# A minibinder on the helical face of hemerythrin

The binder covers a largely helical, hydrophobic face of hemerythrin from Noviherbaspirillum, with adjoining loops at its edges. It has 63 residues and reaches this surface through an amino-terminal loop, two helices and the loop after helix 2.

Target: MSTLVWSPQMELGIPGMDSAHQAFFAELAHIAAAPDDQFGALFFLLIAKLERDFEEEEELMERIDFPALNSHREQHARVLSGLHHVVPHVMNGNIGIGRHAIELLQEWFLFHLTTMDLALAVALDMNPGRGDLAASPTISPKPEPPQNRAAG

Starting binder: LEEIIENKFEIIIQAIETLKALGGNSKKVKKKFAKQLEILKDNGLLDSFSDKEYDEVIKILYS

Computed backbone of the complex, before any changes:
């Protein structure tokens, strides 16, 4: 399986979700290309980001009474459990198992966003007052890009 | 992680059923889902699917 790159075809039409998906694909590509001595730190940060994104997405699904909430949440929990089982091996120097987990995570993430997240995006689009999700926690309540970083 | 990947057909069917339950049967929504299935296929994520399974998914989507 080759490294996946974000493309506009993956857009679901919900700006918050699309931004978070794009950022996550960028992080996946970054860790896939990272040298072994950087991999462990990036792996840990990636898992932490995924946990936050899943939590926010699940809160949104509860708010709108999303009919597939239970199955969606179960998939999130299974992938996090799998990643957490890999963490000790990576921390002990087995980078290869971590790289394999990233390959599987790329497959899973593309699968997840194109199927289960698409269904969520359609549900949000049917409630136009929530189409961009700016007023509620979403998978993308990332801070606005800190303009101070661009100014530095 | 491999366990989640094993259930791809069921997950796709559940996603379609969720769309139908939401009333998302518009031509635009079905087209978008079909494009997403092509993305999965092009990236090898549907390699476990026979042509019959893929055709069944499309049939369910447009039913």
């Amino acid at each position: 399986m080759s490294t996946l790159v974000w493309s506009p075809q993956m857009e679901l039409g919900i700006p918050g979700m699309d931004s978070a998906h794009q950022a996550f694909f960028a992080e996946l590509a970054h860790i896939a290309a990272a040298p072994d001595d950087q991999f462990g730190a990036l792996f840990f940060l990636l898992i932490a980001k995924l946990e936050r994104d899943f939590e926010e997405e699940e809160e949104l699904m509860e708010r709108i009474d999303f009919p597939a909430l239970n199955s969606h949440r179960e998939q999130h929990a299974r992938v996090l459990s799998g990643l957490h089982h890999v963490v000790p091996h990576v921390m002990n120097g087995n980078i290869g198992i971590g790289r394999h987990a990233i390959e599987l995570l790329q497959e899973w993430f593309l699968f997840h966003l194109t199927t289960m997240d698409l269904a969520l995006a359609v549900a949000l689009d049917m409630n136009p007052g929530r189409g961009d999700l700016a007023a509620s926690p979403t998978i993308s309540p990332k801070p606005e890009p800190p303009q101070n970083r661009a100014a530095g | 992680l491999e366990e989640i990947i094993e259930n791809k057909f069921e997950i796709i069917i559940q996603a379609i059923e969720t769309l139908k339950a939401l009333g998302g049967n518009s031509k635009k929504v079905k087209k978008k889902f079909a494009k997403q299935l092509e993305i999965l296929k092009d990236n090898g994520l549907l390699d476990s699917f026979s042509d019959k399974e893929y055709d069944e998914v499309i049939k369910i989507l447009y039913s």

Every structure and binding outcome here is computed, with none measured. Each variant mutates the baseline, meaning the best binder so far, and is compared with it.

## The amino-terminal loop and the two helices

Binder Leu1, mutated in p.Leu1Phe, rests on target Ala101 and Leu104. The predicted outcome is no real change in binding. The ring keeps both partners and adds target Gly82 and Val86, apparently to little effect, and the baseline stays.

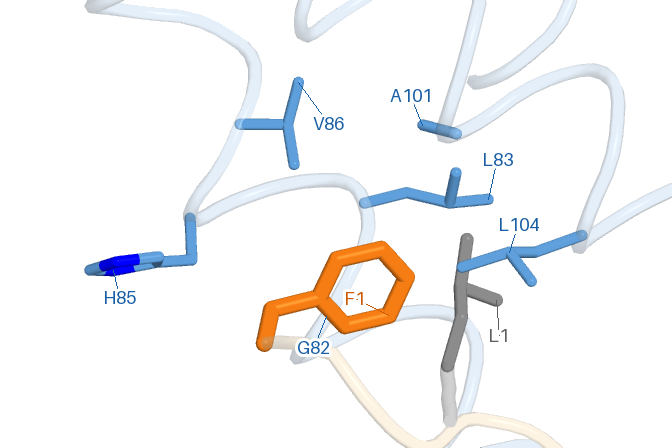
The p.Leu1Phe site near target Gly82, Val86, Ala101 and Leu104, with the old binder laid onto the new pose (old side chain gray, new orange, target blue). The close-ups each come from a single predicted structure, whose polar contacts are dashed; the description keeps to bonds found in a majority of the models.

In p.Ile5Leu/p.Ile39Leu, loop residue Ile5 starts out grazing target Glu107, while Ile39 in helix 2 lies against target Gln9 and Met10. When both mutations are introduced, the modelled complex is tighter, and they enter the baseline. Leu5 settles against target Glu107 and Trp108, Leu39 keeps the same partners, and binder Leu45 gains target Phe111. Fuller packing at position 5 is plausible, but neither mutation is tested alone.

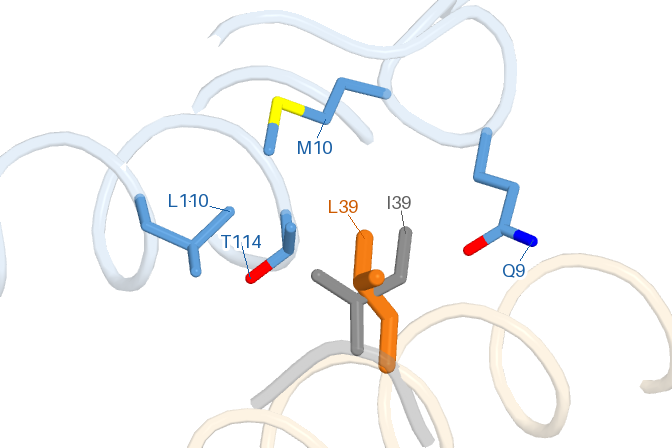
The p.Ile39Leu site with target Gln9 and Met10.

Helix 1 meets target Pro67 and Ala123 through Leu22, the site of p.Leu22Ile. The change seems to help predicted binding and is kept. Isoleucine retains those contacts and adds target Val122 and Met126, suggesting that branching nearer the backbone fits this hydrophobic patch better.

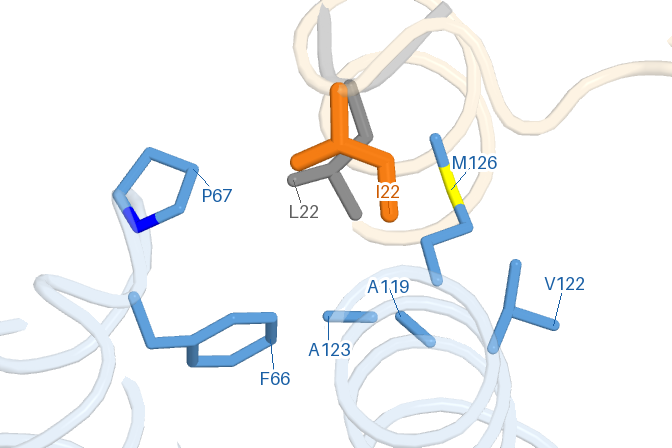
The p.Leu22Ile site with target Pro67, Val122, Ala123 and Met126.

The variant p.Ile4Leu/p.Ala15Leu alters the binder's Ile4, which touches target Val79 and Trp108, and Ala15, which sits on target Thr115. It leaves the predicted hold much looser than the baseline's. Position 4 adds target Arg78 and Leu15 adds target Ala119, but binder Thr18 loses Ala119 and binder Ile22 loses target Met126. The larger residue at 15 may displace helix 1, though either mutation could be responsible.

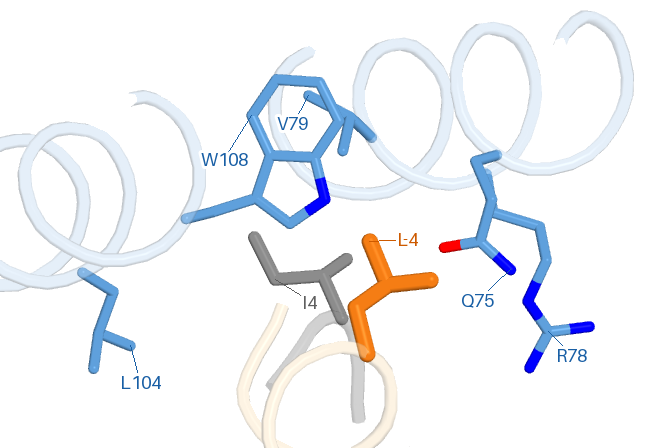
The p.Ile4Leu site with target Arg78, Val79 and Trp108.

## Around target Leu110, Phe111 and Thr114

In p.Ile4Leu/p.Leu40Tyr, the same loop mutation accompanies replacement of Leu40, which covers target Leu110, Phe111 and Thr114. This variant probably binds far less strongly, according to the prediction. Position 4 again reaches target Arg78, Tyr40 lacks the Thr114 contact, and binder Leu45 loses Phe111. Tyrosine may be too bulky here, although the mutation at 4 now appears in two losses and could share the blame.

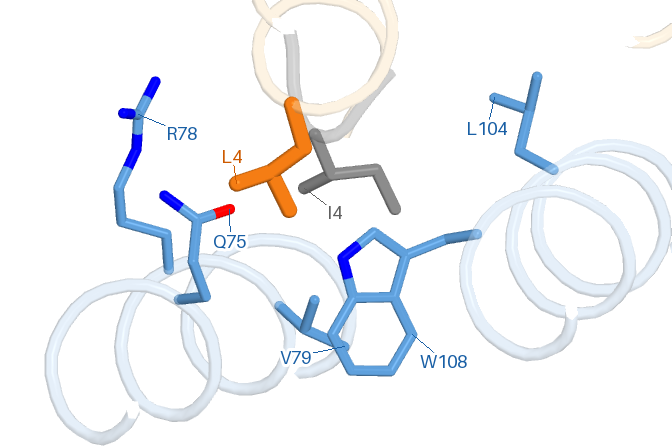
The p.Ile4Leu site in this variant, with target Arg78, Val79 and Trp108.

Just past helix 2, p.Leu45Tyr replaces a leucine touching target Glu107, Leu110 and Phe111. Set against the baseline, its computed binding is greatly inferior. Tyrosine reaches target Leu4 but gives up Phe111, and binder Asn43 loses target Leu4 and Leu110. The ring likely crowds its neighbour, and a new salt bridge from binder Lys8 to target Glu107 does not compensate.

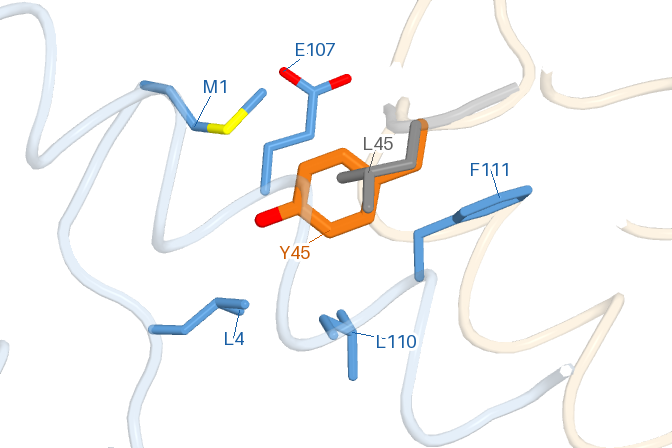
The p.Leu45Tyr site with target Leu4, Glu107, Leu110 and Phe111.

The pair p.Lys8Pro/p.Gln36Ser changes Lys8 in helix 1, lying on target Phe111, and Gln36 in helix 2, lying on target Thr114. The outcome is a large predicted loss of binding. Both contacts survive, and Ser36 hydrogen-bonds to the Thr114 backbone, but binder Leu40 loses Thr114 and binder Leu45 loses Phe111. Proline lacks the amide hydrogen used in helices and may distort this one, though serine's share is unknown.

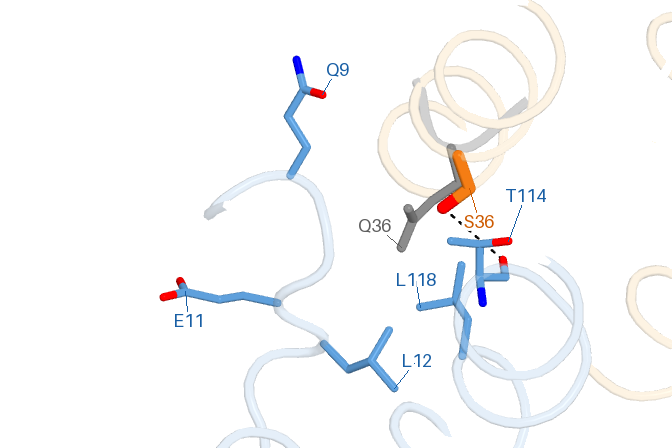
The p.Gln36Ser site with target Thr114 and Leu118.

## The polar rim and the hydrophobic centre

Two loop glutamates change in p.Glu2Gln/p.Glu3Asp. Glu2 hydrogen-bonds to target His100 and touches target Leu104, while the Glu3 backbone hydrogen-bonds to target Arg78. With these mutations, the modelled complex is weaker. Asp3 forms a salt bridge with Arg78, but Gln2 loses His100 and only brushes Leu104. The lost hydrogen bond may outweigh the exposed ion pair.

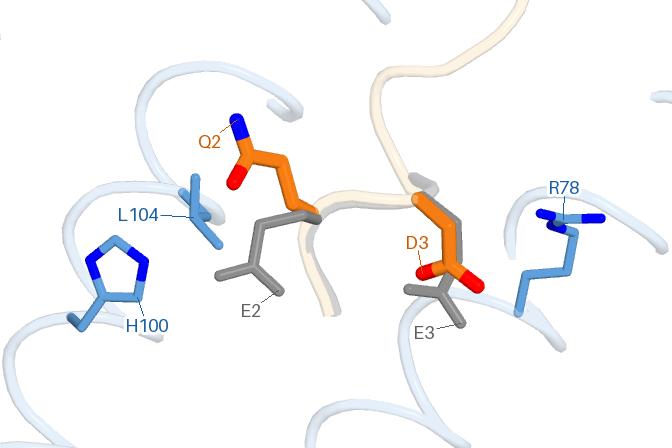
The p.Glu2Gln/p.Glu3Asp sites with target Arg78, His100 and Leu104.

The single mutation p.Leu40Arg returns to the leucine over target Leu110, Phe111 and Thr114. It seems to hurt predicted binding badly. The model cannot place the binder reliably, so new contacts are unknown. Burying a long, charged side chain in this hydrophobic patch is probably costly.

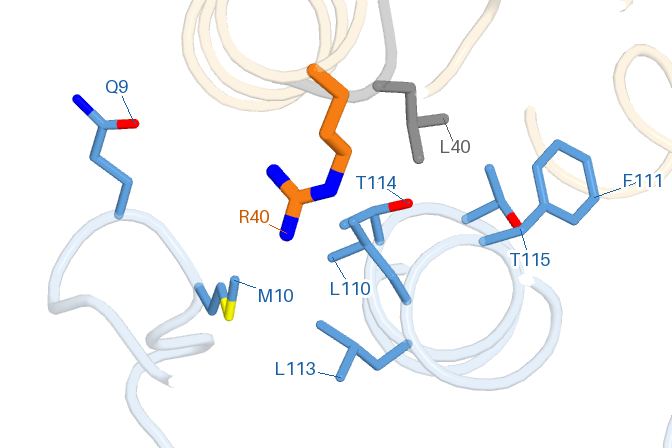
The p.Leu40Arg variant laid onto the earlier design's pose, with target Leu110, Phe111 and Thr114.

In p.Glu3His, only the glutamate whose backbone bonds to target Arg78 changes. This leaves the predicted hold tighter, and His3 joins the baseline. Histidine makes only glancing contact with Arg78, so the contacts do not explain the gain. The backbone hydrogen bond appears dispensable.

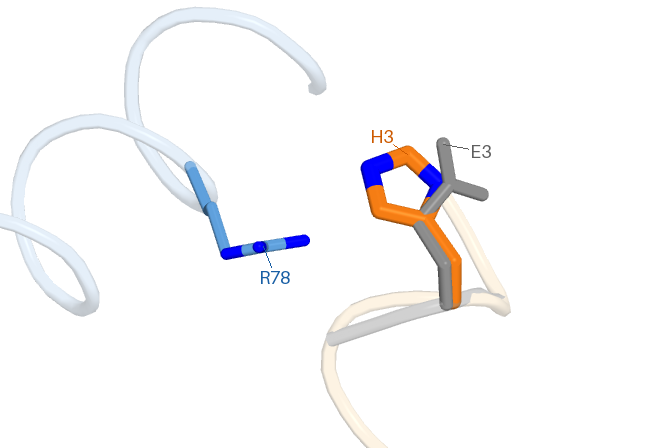
The p.Glu3His site with target Arg78.

The variant p.Ile12Leu/p.Asn43Lys alters Ile12 in helix 1, against target Phe111, and Asn43 in helix 2, against target Leu4 and Leu110. It is predicted to bind less strongly. All those contacts persist, and position 12 adds target Thr115. A charge beside two leucines may be unfavorable, but the contacts reveal no clear cause.

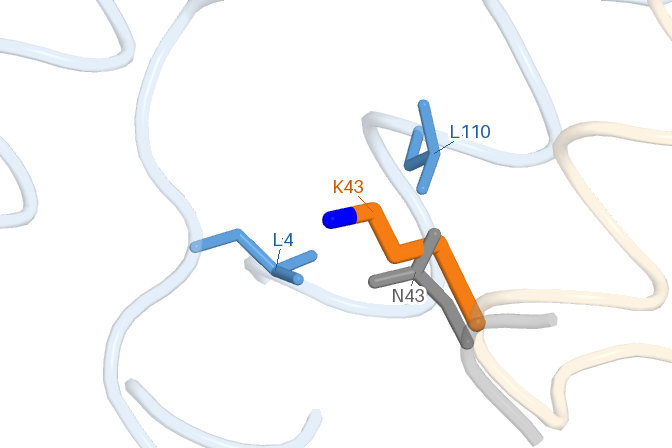
The p.Asn43Lys site with target Leu4 and Leu110.

In p.Lys32Leu/p.Leu40Phe, the outgoing Lys32 hydrogen-bonds to the backbones of target Gln9 and Glu11 and touches target Leu118, while Leu40 covers target Leu110, Phe111 and Thr114. Against the baseline, computed binding proves far inferior. Leu32 keeps only Leu118. Phe40 adds target Thr115, but binder Leu39 loses target Met10 and binder Asn43 loses both partners. Ring crowding and the missing hydrogen bonds could each contribute.

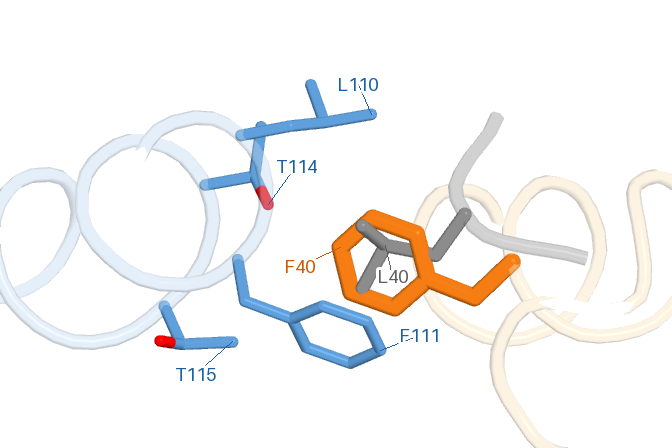
The p.Leu40Phe site with target Leu110, Phe111, Thr114 and Thr115.

The mutation p.Glu2Asp shortens the binder side chain that touches target His100 and Leu104. The predicted outcome is essentially unchanged binding, so Glu2 stays. Aspartate loses Leu104 but preserves the His100 hydrogen bond. Taken with the glutamine variant, this suggests that the bond matters more than the packing.

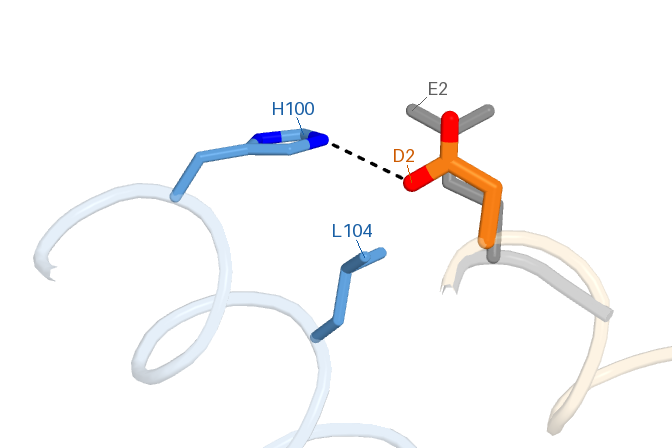
The p.Glu2Asp site with target His100 and Leu104.

## The helix faces and the Trp108 patch

The pair p.Ile22Val/p.Gln36Met changes Ile22, against target Pro67, Val122, Ala123 and Met126, and Gln36, against target Thr114. When it is introduced, the modelled complex is tighter, and both mutations are carried forward. Val22 trades target Met126 for Phe66, while Met36 adds target Met10. Valine preserves branching near the backbone and methionine offers a flexible nonpolar chain, so either could account for the gain.

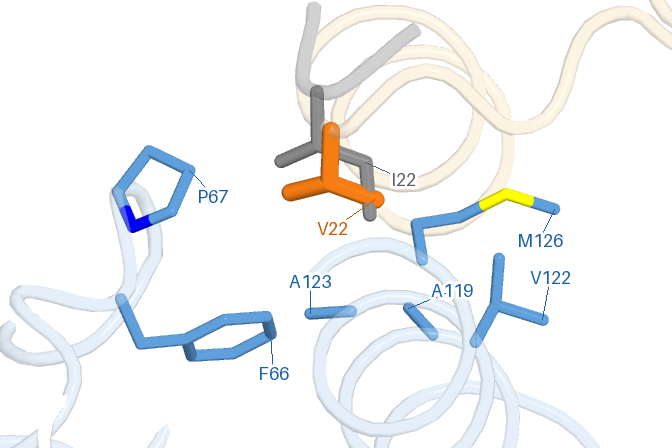
The p.Ile22Val site with target Phe66, Pro67, Val122, Ala123 and Met126.

In p.Leu5Tyr/p.Met36Asn, Leu5 starts against target Leu104, Glu107 and Trp108, and Met36 against target Met10 and Thr114. The change seems to hurt predicted binding greatly. Tyr5 retains only Trp108, and Asn36 loses Met10 while hydrogen-bonding to the Thr114 backbone. Reduced hydrophobic packing at either site is a likely cause.

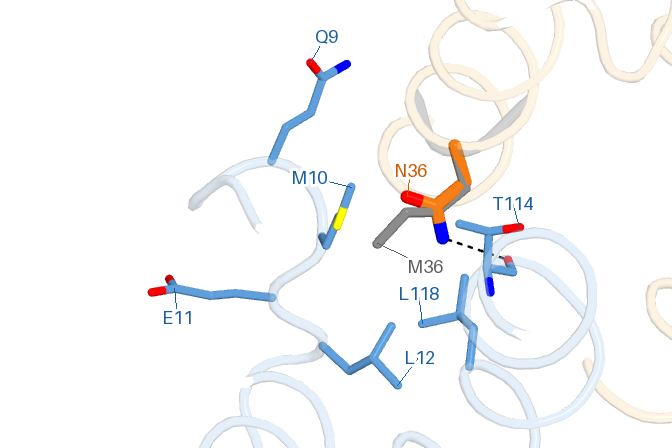
The p.Met36Asn site with target Met10 and Thr114.

Within helix 2, p.Phe33Pro replaces a ring lying on target Thr115 and Leu118. It leaves the computed hold far looser. Proline keeps only Leu118, and probably disrupts the helix as well as removing aromatic surface.

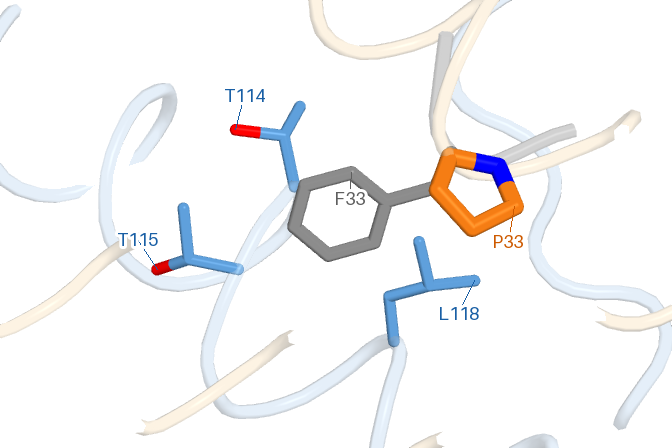
The p.Phe33Pro site with target Thr115 and Leu118.

The variant p.Leu5Arg/p.Ile12Leu changes Leu5, against target Leu104, Glu107 and Trp108, and Ile12, against target Phe111. It is expected to bind far less strongly. Position 12 again adds target Thr115, but Arg5 finds no stable partner, and binder Glu2 loses target His100 and Leu104. Arginine may unseat the loop, though the mutation at 12 is never tested alone.

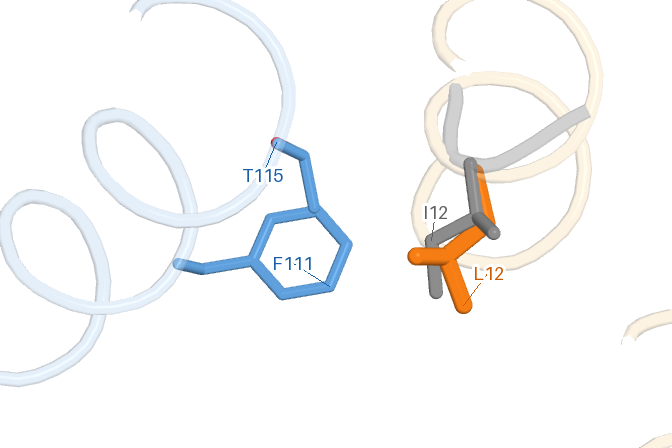
The p.Ile12Leu site with target Phe111 and Thr115.

## What this surface asks of a binder

The best design carries p.Glu3His/p.Ile5Leu/p.Leu22Val/p.Gln36Met/p.Ile39Leu. Its predicted binding is far better than that of the starting design, and its interface is modelled with confidence.

Final binder: LEHILENKFEIIIQAIETLKAVGGNSKKVKKKFAKMLELLKDNGLLDSFSDKEYDEVIKILYS

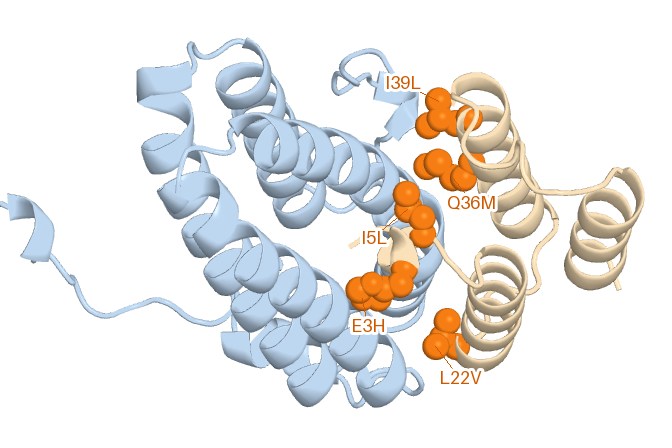
The whole final complex, with the target pale blue, the binder pale orange and side chains that differ from the start as orange spheres.

The predictions favor compact aliphatic side chains at the centre, where binder Ile11, Ile12 and Leu40 gather around target Phe111, with binder Leu45 alongside on target Leu110. In the amino-terminal loop, they favor Ile4 and Leu5 against target Trp108, an acidic residue at 2 for target His100, and histidine over glutamate at 3.

Along the helices, they favor isoleucine or valine at 22, facing target Pro67, Val122 and Ala123, and Phe33 over target Leu118. Binder Ala15 and Met36 also belong to the preferred set, though the evidence for them comes from paired mutations.

The predictions argue against helical prolines, arginine at 5 or 40, aromatic rings at 5, 40 or 45, and short polar residues at 36, with the firmest evidence from the single mutations at 33, 40 and 45. Several variants gain a salt bridge or hydrogen bond and still lose predicted binding, so preserving the hydrophobic fit comes first.